# Swapping side chains on an antibody against ribosomal protein bL21

The surface this antibody Fv covers on bL21, a protein of the large bacterial ribosomal subunit, is a patch of strands and adjoining loops. It mixes hydrophobic and charged side chains with backbone groups available for hydrogen bonding.

Target sequence: MYAVIESGSKQYRVTEGDVIRVEKLPVEVGKKVELERVLMVADGDETKVGTPVLEGAQVSATVKEHGRGKKIIVYKHRKNYHKKQGHRQDYTSLQIDKISAG

Starting design: VH: QITLKESGPTLVKPTQTLTLTCTVSGFSLTSYHVNWIRQPPGKALEWLGVILKKGQKAYNAAFMSRLTITKDNSKNQVVLTMNNMDPVDTATYYCARTKGKGGKFYFDYWGQGTLVTVSS VL: DIQMTQSPSSLSASVGDRVTITCKASQDIEDDLAWYQQKPGKAPKLLIYDASTRHTGVPDRFSGSGYGTDFTFTISSLQPEDIATYFCQQYFLLPSTFGQGTKLEIK

Here is the predicted structure of the unmutated complex.
Amino acid sequence: MYAVIESGSKQYRVTEGDVIRVEKLPVEVGKKVELERVLMVADGDETKVGTPVLEGAQVSATVKEHGRGKKIIVYKHRKNYHKKQGHRQDYTSLQIDKISAG
Amino acid sequence: QITLKESGPTLVKPTQTLTLTCTVSGFSLTSYHVNWIRQPPGKALEWLGVILKKGQKAYNAAFMSRLTITKDNSKNQVVLTMNNMDPVDTATYYCARTKGKGGKFYFDYWGQGTLVTVSS
Amino acid sequence: DIQMTQSPSSLSASVGDRVTITCKASQDIEDDLAWYQQKPGKAPKLLIYDASTRHTGVPDRFSGSGYGTDFTFTISSLQPEDIATYFCQQYFLLPSTFGQGTKLEIK
């Protein structure tokens, strides 16, 4: 199961356990957040999309760190494949805890 | 035996509404997603949107304010409506069936396309 | 939106040559990349999906590789019927976007 979420002006495709870097959020490290804009949830052959926001879908994450940096690599758990991608602004690292299609 | 065919007007005046119909055969609209894609003369393809097998829709944000996709499963028809046409909307319009699973919108069967010219 | 940049924009090669076309994504798209063949006046045909998987019925001289941002499409031994425009498509995020194409001609 994966979701596409929008945070700031950018979209992120995520699965449970992923760590992503988004534009800095005003939330303390270790706290949970609900990602407000879920655009799509896909679970095997099942897909749900919003026009543009999918009502009833939920994606929860835990704040892992805040930082400022150059391009960074986004860590992925899918397909036993690890890749990191850089950003050039203040960021918040989120670990994706749970995806629910609603 | 799987086919998609676009039909509708080939000439549209600026500001008019375009309506194109995609008629499908050899598969059910309850089993596959259908997309609309266009190709302006000499330019890259542009994805317009998709209607999912369950009827949910996603649109390219660049067209979202004037684009509607609907379908009638029993008639095997998917309909594109695009308001306020402009000469820059001149393109060949395709419908295409999604092959990918899990929101992977890439396409194994395409219609032959229909050229829509927008001019006075 | 994810930009897809193809290189080269046109290519001339002889029958039997190895042909290589590249596609670069403006961000990581994993392996969510397809390659299409389009002949003049015709709809595109799917050749490769998931970066490296050949679609059913596609000859094995067509292959794809890559992950992340850099992708390669190869024709191992060019045939006369391979004259076409080839382009990539990302389907990692919406809107799905396409490369501008590579026009392939025979010398």
């Amino acid at each position: 199961m994966y979701a596409v979420i929008e945070s700031g002006s950018k979209q992120y495709r995520v699965t449970e356990g992923d760590v992503i870097r988004v534009e800095k959020l005003p939330v303390e490290v270790g706290k949970k957040v609900e990602l407000e804009r879920v655009l799509m949830v896909a679970d095997g052959d099942e897909t749900k999309v919003g026009t543009p926001v999918l009502e009833g879908a939920q994606v929860s994450a835990t704040v892992k760190e805040h930082g400022r940096g150059k391009k960074i690599i986004v860590y992925k758990h899918r397909k036993n494949y690890h890749k990191k991608q850089g950003h050039r602004q203040d960021y918040t690292s989120l670990q994706i805890d749970k995806i629910s299609a609603g | 035996q799987i086919t998609l065919k676009e039909s509708g007007p080939t000439l549209v005046k600026p500001t008019q509404t375009l309506t194109l119909t995609c008629t499908v055969s050899g598969f059910s609209l309850t089993s596959y997603h259908v997309n609309w894609i266009r190709q302006p003369p000499g330019k890259a393809l542009e994805w317009l949107g998709v209607i999912l097998k369950k009827g949910q829709k996603a649109y390219n944000a660049a067209f979202m304010s004037r684009l509607t996709i609907t379908k009638d499963n029993s008639k095997n028809q998917v309909v594109l409506t695009m308001n306020n046409m402009d000469p820059v909307d001149t393109a060949t319009y395709y419908c295409a069936r999604t092959k990918g699973k899990g929101g992977k919108f890439y396409f194994d069967y395409w219609g032959q396309g229909t050229l829509v010219t927008v001019s006075s | 939106d994810i930009q897809m940049t193809q290189s080269p924009s046109s290519l001339s090669a002889s029958v039997g040559d190895r042909v290589t076309i590249t596609c670069k994504a403006s961000q990581d798209i994993e392996d969510d990349l397809a390659w299409y063949q389009q002949k003049p006046g015709k709809a595109p045909k799917l050749l490769i999906y998931d970066a490296s998987t050949r679609h059913t019925g596609v000859p094995d001289r067509f292959s794809g590789s890559g992950y992340g941002t850099d992708f390669t499409f190869t024709i191992s031994s060019l045939q006369p019927e391979d004259i076409a425009t080839y382009f990539c498509q990302q389907y990692f995020l919406l809107p799905s976007t396409f490369g501008q194409g590579t026009k392939l001609e025979i010398k």

Every structure and outcome here comes from computation, not from measurement. Binder residues are marked HC (heavy chain) or LC (light chain), and unmarked residues belong to the target. Numbering runs sequentially along each chain rather than following an antibody scheme.

At the start, CDR-H2 lies along the target from E46 to T51, CDR-H3 reaches Y2, M40, G44 and T47, and the LC meets V4, Q11 and R13. Each trial modifies the current lead, the best design so far, and its swaps carry forward only if the prediction improves.

## Trial 1: LC E30K and LC H55Y

What do LC E30K and LC H55Y do to predicted affinity? They raise it greatly, and both are kept.

LC E30 in CDR-L1 forms a salt bridge with R13, whereas lysine holds no lasting contact. Neither residue at LC 55 engages the target. Elsewhere, the LC F92 backbone gains a hydrogen bond to R13, and HC K101 settles against D45. The benefit may be indirect, since contacts at the swapped positions do not explain it.

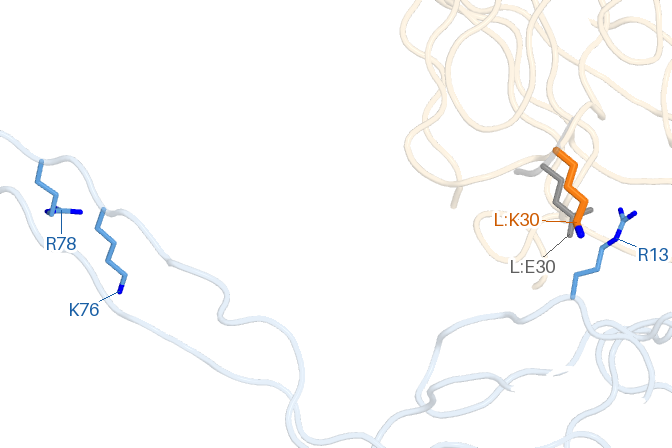
LC E30K near target R13, K76 and R78, with the old side chain gray, the new one orange and target residues blue. Dashes in these pictures mark polar contacts in a single prediction; a bond that most other predictions lack is treated as absent in the text.

## Trial 2: HC L52V and HC A58Q

Is the variant with HC L52V and HC A58Q predicted to bind more tightly than the current lead? Yes, more tightly, and it becomes the lead.

Both CDR-H2 positions touch V49 before and after. Glutamine's amide adds hydrogen bonds to the backbone of L39 and G50, which alanine's methyl cannot make. HC K53 also bonds to the D45 backbone, and HC K101 now forms a salt bridge with D45. These polar links plausibly help, though neither swap is tested alone.

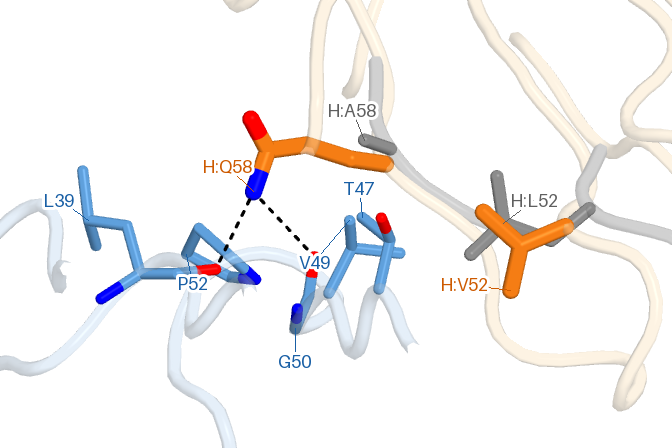
HC A58Q and HC L52V with target L39, T47, V49, G50 and P52.

## Trial 3: HC K54Y and HC G102M

True or false: HC K54Y with HC G102M would boost predicted affinity. False; it drops sharply.

In the current lead, HC K54 only grazes E46, while the HC G102 backbone hydrogen-bonds to Y2 and G44. The variant cannot be placed reliably on the target, so contacts offer no explanation.

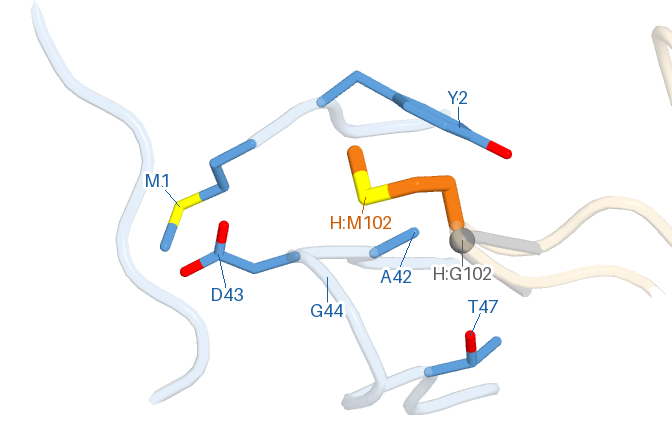
HC G102M near target Y2, A42, D43 and G44.

## Trial 4: HC K57T and HC Q58S

How do HC K57T and HC Q58S affect computed affinity? They reduce it.

Threonine keeps the backbone hydrogen bond to T51 and adds one through its hydroxyl. Serine still touches V49 but loses the bonds to L39 and G50. It is probably too short to reach them, which may account for the decline.

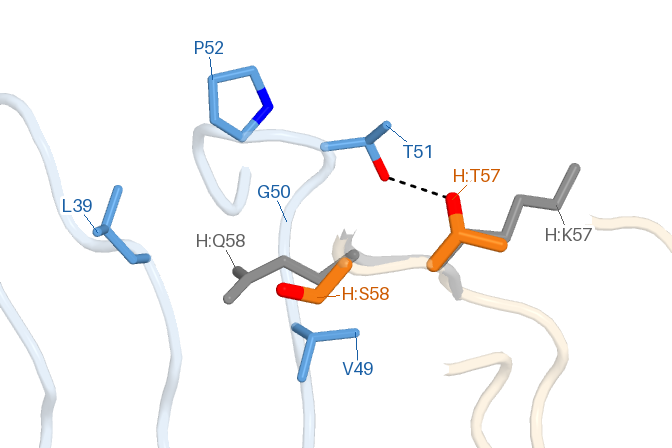
HC Q58S and HC K57T with target L39, V49, G50 and T51.

## Trial 5: HC Q56D and HC K57T

Do HC Q56D and HC K57T give tighter modelled binding than the current lead? No, it is weaker.

HC Q56 rests against K48 and V49 and hydrogen-bonds to the V49 backbone. The shorter aspartate retains only the packing with V49. Threonine again adds a bond to T51, apparently too little to offset what the pair gives up.

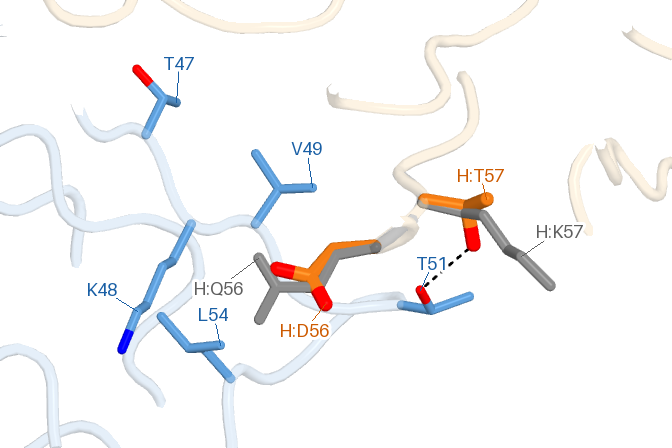
HC Q56D and HC K57T beside target K48, V49 and T51.

## Trial 6: HC V52H and HC K101N

True or false: HC V52H with HC K101N would raise expected affinity. False; it falls a long way.

The current lead has HC V52 against V49 and HC K101 paired with D45. The variant has no dependable pose. Histidine may fit poorly against valine, and asparagine cannot form a salt bridge, but either reason is conjecture.

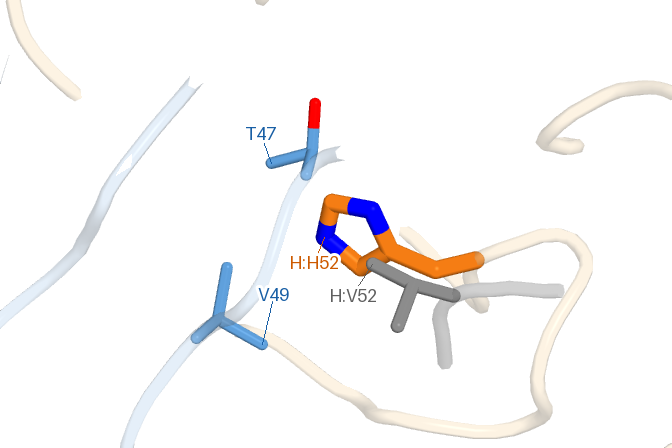
HC V52H near target T47 and V49.

## Trial 7: HC K57A and LC F92W

What happens to predicted affinity with HC K57A and LC F92W? It falls steeply.

Alanine preserves the backbone bond to T51. Tryptophan in CDR-L3 still lies against R13 but loses the backbone hydrogen bond to it, and HC Q56 lets go of K48 and the V49 backbone. The larger ring may shift the binder, though removing lysine could also contribute.

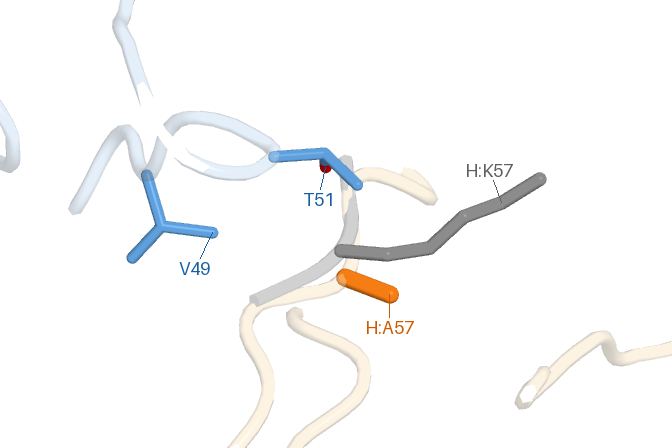
HC K57A beside target V49 and T51.

## Trial 8: HC Q56D and HC G102D

Is the variant with HC Q56D and HC G102D expected to bind more tightly than the current lead? No, about as tightly, so neither swap is kept.

HC D56 loses K48 but holds on to V49. HC D102 retains glycine's backbone bonds to Y2 and G44 and adds a side-chain bond to the G44 backbone. A loss and a gain may cancel, or both may matter little.

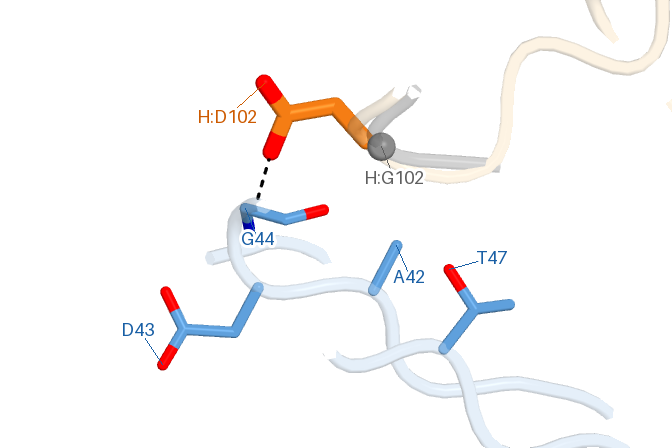
HC G102D with target A42, D43, G44 and T47.

## Trial 9: LC D32E and LC L94T

True or false: LC D32E with LC L94T would strengthen modelled binding. False; it weakens greatly.

The salt bridge from LC 32 to R13 survives, as does the backbone bond from LC 94 to Q11. Across the interface, however, HC K53 and HC Q58 lose their bonds to the target backbone. Perhaps the longer acid or the smaller, polar threonine changes how the whole Fv sits.

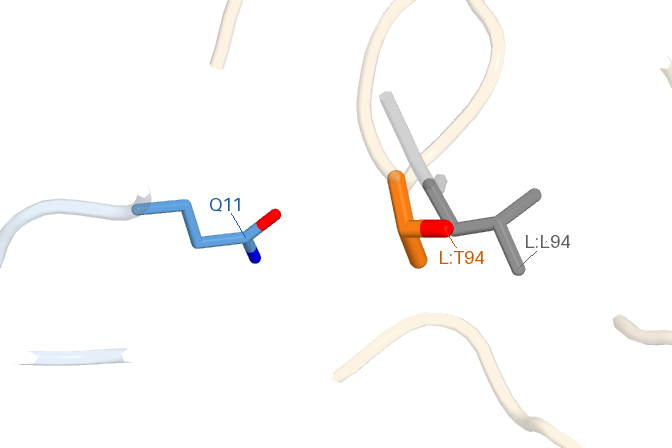
LC L94T next to target Q11.

## Trial 10: LC D32N and LC L93Y

What do LC D32N and LC L93Y do to computed affinity? They cut it sharply.

Neutral asparagine gives up the salt bridge with R13. Tyrosine keeps leucine's contact with Q11 but not with V4. New contacts from HC G102 to R13 and LC L94 to L39 seem not to replace the lost charge pairing and hydrophobic packing.

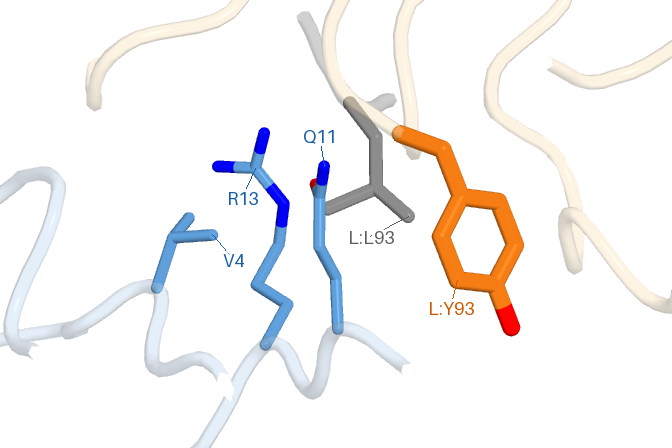
LC L93Y among target V4, Q11 and R13.

## Trial 11: LC D32E and LC F92E

Do LC D32E and LC F92E tighten predicted binding relative to the current lead? No, they loosen it greatly.

LC E92 keeps phenylalanine's contacts with R13 and adds a salt bridge, while LC 32 loses its own. The two acids may compete for one arginine. The HC G102 and HC G103 backbones also trade Y2 and T47 for R13, and LC L93 leaves V4.

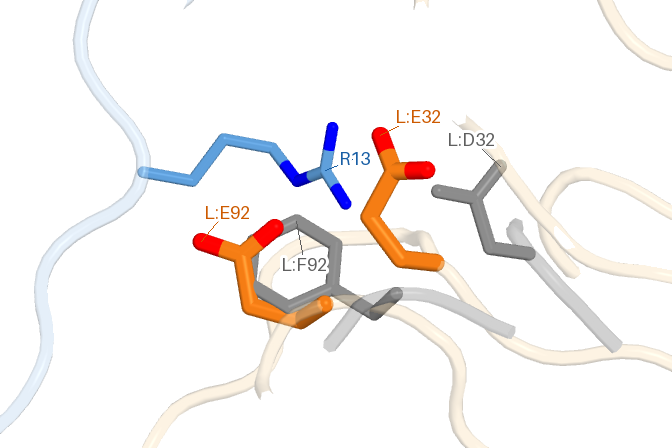
LC F92E and LC D32E around target R13.

## Trial 12: HC F105H and LC F92L

True or false: HC F105H with LC F92L would boost computed affinity. False; it goes far down.

In the current lead, HC F105 lies against M40 and LC F92 against R13. The variant's placement is uncertain. Phenyl rings generally pack well with methionine and arginine, so a polar histidine and a nonaromatic leucine may be poor substitutes.

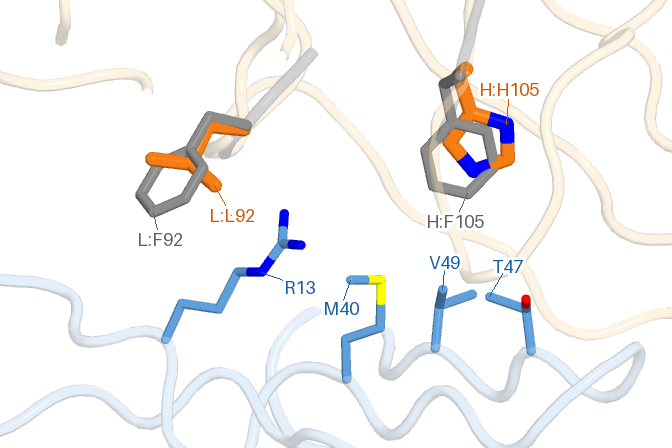
HC F105H and LC F92L, laid onto the earlier design's pose, with target R13, M40, T47 and V49.

## Trial 13: HC Y59T and HC G103R

How does expected affinity respond to HC Y59T and HC G103R? It drops heavily.

Before the swaps, HC Y59 leans on T51 and the HC G103 backbone bonds to T47. No trustworthy pose emerges afterward. Threonine may lack the ring's reach, or arginine may crowd CDR-H3.

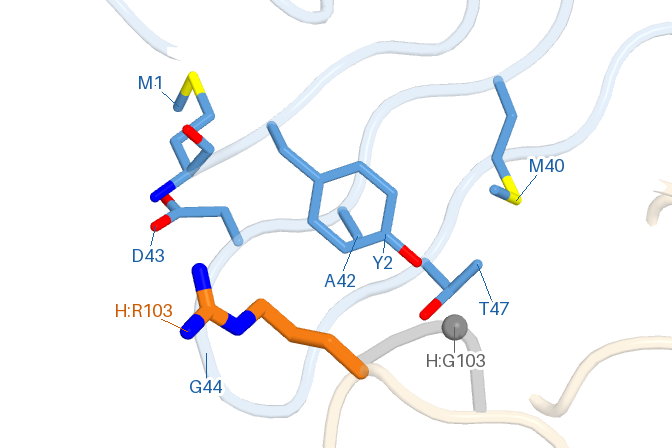
HC G103R near target Y2, M40, G44 and T47.

## Trial 14: HC F105V and LC L93Y

Is the variant with HC F105V and LC L93Y predicted to bind more tightly than the current lead? No, far less tightly.

The swaps replace the ring on M40 and the leucine on V4 and Q11, and the resulting complex is too uncertain to read. Disturbed hydrophobic packing would fit this result as well as trials 10 and 12.

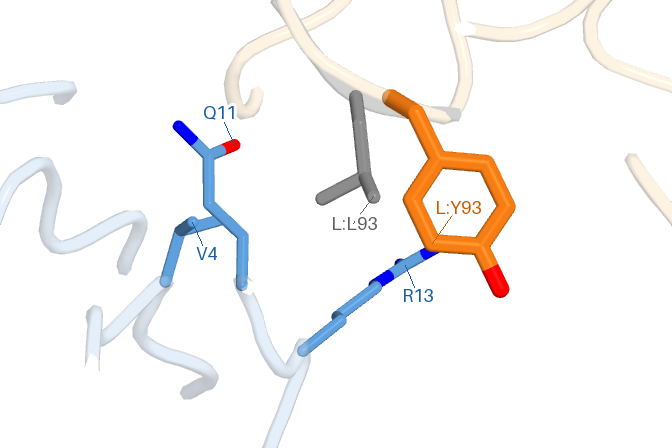
LC L93Y near target V4, Q11 and R13.

## Trial 15: LC F92Q and LC L94Y

True or false: LC F92Q with LC L94Y would improve predicted affinity. False; it declines steeply.

Glutamine retains the contacts with R13, and tyrosine retains the backbone bond to Q11. Tyrosine also reaches M40, while HC F105 moves from M40 to T47 and LC L93 from V4 to Y12. The new ring may displace a better partner for M40, although losing LC F92 could matter too.

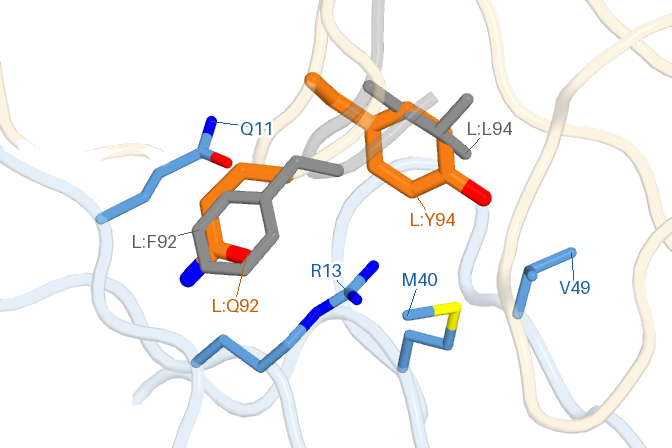
LC L94Y and LC F92Q with target Q11, R13, M40 and V49.

## Trial 16: HC G102D and LC L93F

What do HC G102D and LC L93F do to modelled affinity? They raise it, and both join the current lead.

Phenylalanine keeps leucine's contacts with V4 and Q11 and extends to Y12 and R13. Aspartate again adds a bond to the G44 backbone. HC F105 gains T47, while the links from HC K101 to D45 and HC G103 to T47 disappear. Broader packing plausibly helps, but the credit belongs to the pair.

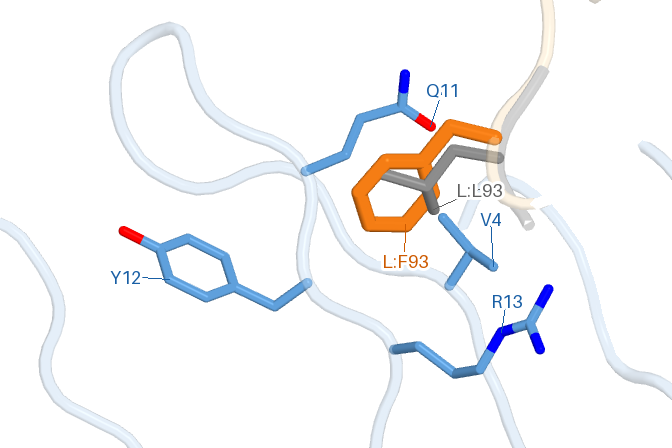
LC L93F among target V4, Q11, Y12 and R13.

## Trial 17: HC G100E and LC F93V

Do HC G100E and LC F93V give tighter computed binding than the current lead? No, it is much weaker.

Where HC G100 has no stable contact, glutamate touches D45, E46 and T47 and hydrogen-bonds to T47. Valine reaches only V4, abandoning Q11, Y12 and R13, and HC D102 loses its side-chain bond to G44. Reduced packing, or another acid beside D45 and E46, could outweigh the new bonds.

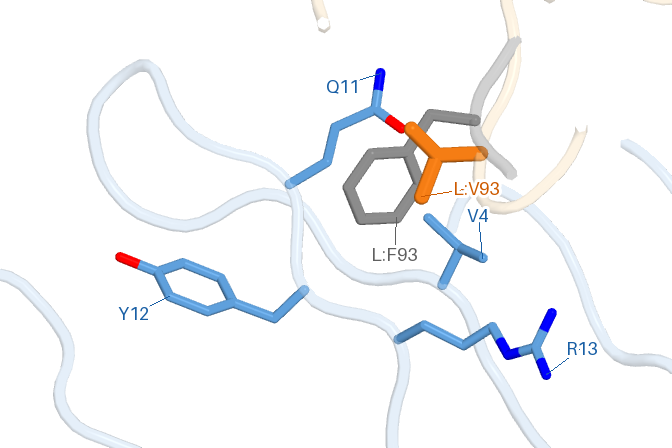
LC F93V with target V4, Q11, Y12 and R13.

## Trial 18: HC Q56Y and HC K57T

True or false: HC Q56Y with HC K57T would increase expected affinity. False; it falls sharply.

Tyrosine covers K48, V49 and now L54, but lacks glutamine's bond to the V49 backbone. Threonine adds its bond to T51, and HC F105 slips off T47. Losing the V49 bond may matter, yet every variant containing HC K57T fares worse, so either swap could be responsible.

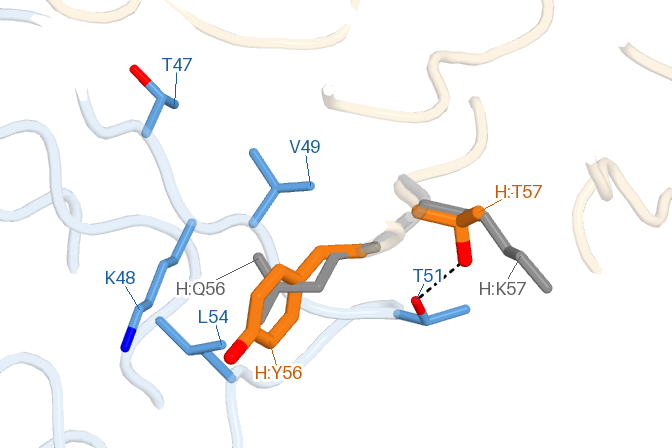
HC Q56Y and HC K57T beside target K48, V49, T51 and L54.

## The final design

The best design overall comes from trial 16 and carries HC L52V, HC A58Q, HC G102D, LC E30K, LC H55Y and LC L93F. It is predicted to bind far better than the starting design, and its interface is modelled with confidence.

Final sequence: VH: QITLKESGPTLVKPTQTLTLTCTVSGFSLTSYHVNWIRQPPGKALEWLGVIVKKGQKQYNAAFMSRLTITKDNSKNQVVLTMNNMDPVDTATYYCARTKGKDGKFYFDYWGQGTLVTVSS VL: DIQMTQSPSSLSASVGDRVTITCKASQDIKDDLAWYQQKPGKAPKLLIYDASTRYTGVPDRFSGSGYGTDFTFTISSLQPEDIATYFCQQYFFLPSTFGQGTKLEIK

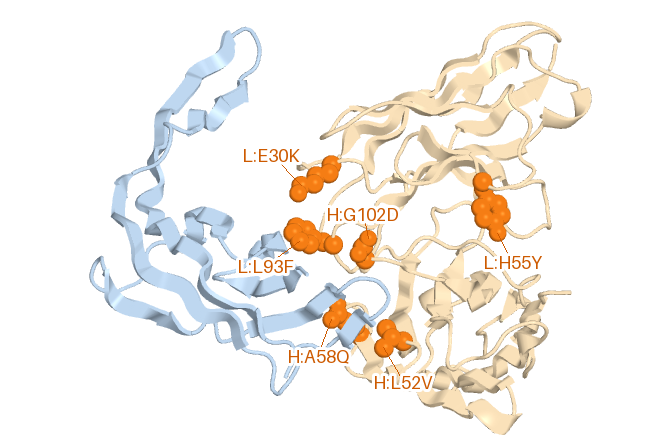
The whole final complex, with the target pale blue, the binder pale orange and side chains that differ from the start as orange spheres.

## What this target wants from a binder

Because the swaps come in pairs, preferences at single positions are inferences.

In CDR-H2, the predictions favor a compact hydrophobic residue at HC 52 against V49, and glutamines at HC 56 and HC 58 that reach the target backbone. HC K53 and HC K54 complement E46, while HC K57 and HC Y59 hold T51. In CDR-H3, they favor glycine or aspartate at HC 102 near Y2 and G44, glycine at HC 100 and HC 103, and phenylalanine at HC 105 on M40.

Around R13, they favor aspartate at LC 32 and phenylalanines at LC 92 and LC 93, the latter also covering V4, Q11 and Y12. Leucine remains preferred at LC 94, whose backbone bonds to Q11.

The predictions argue against extra acids beside R13, tyrosine or valine at LC 93, and replacing HC K57, HC F105, LC D32 or LC F92. They also discourage adding a local contact at the expense of packing and backbone bonds elsewhere.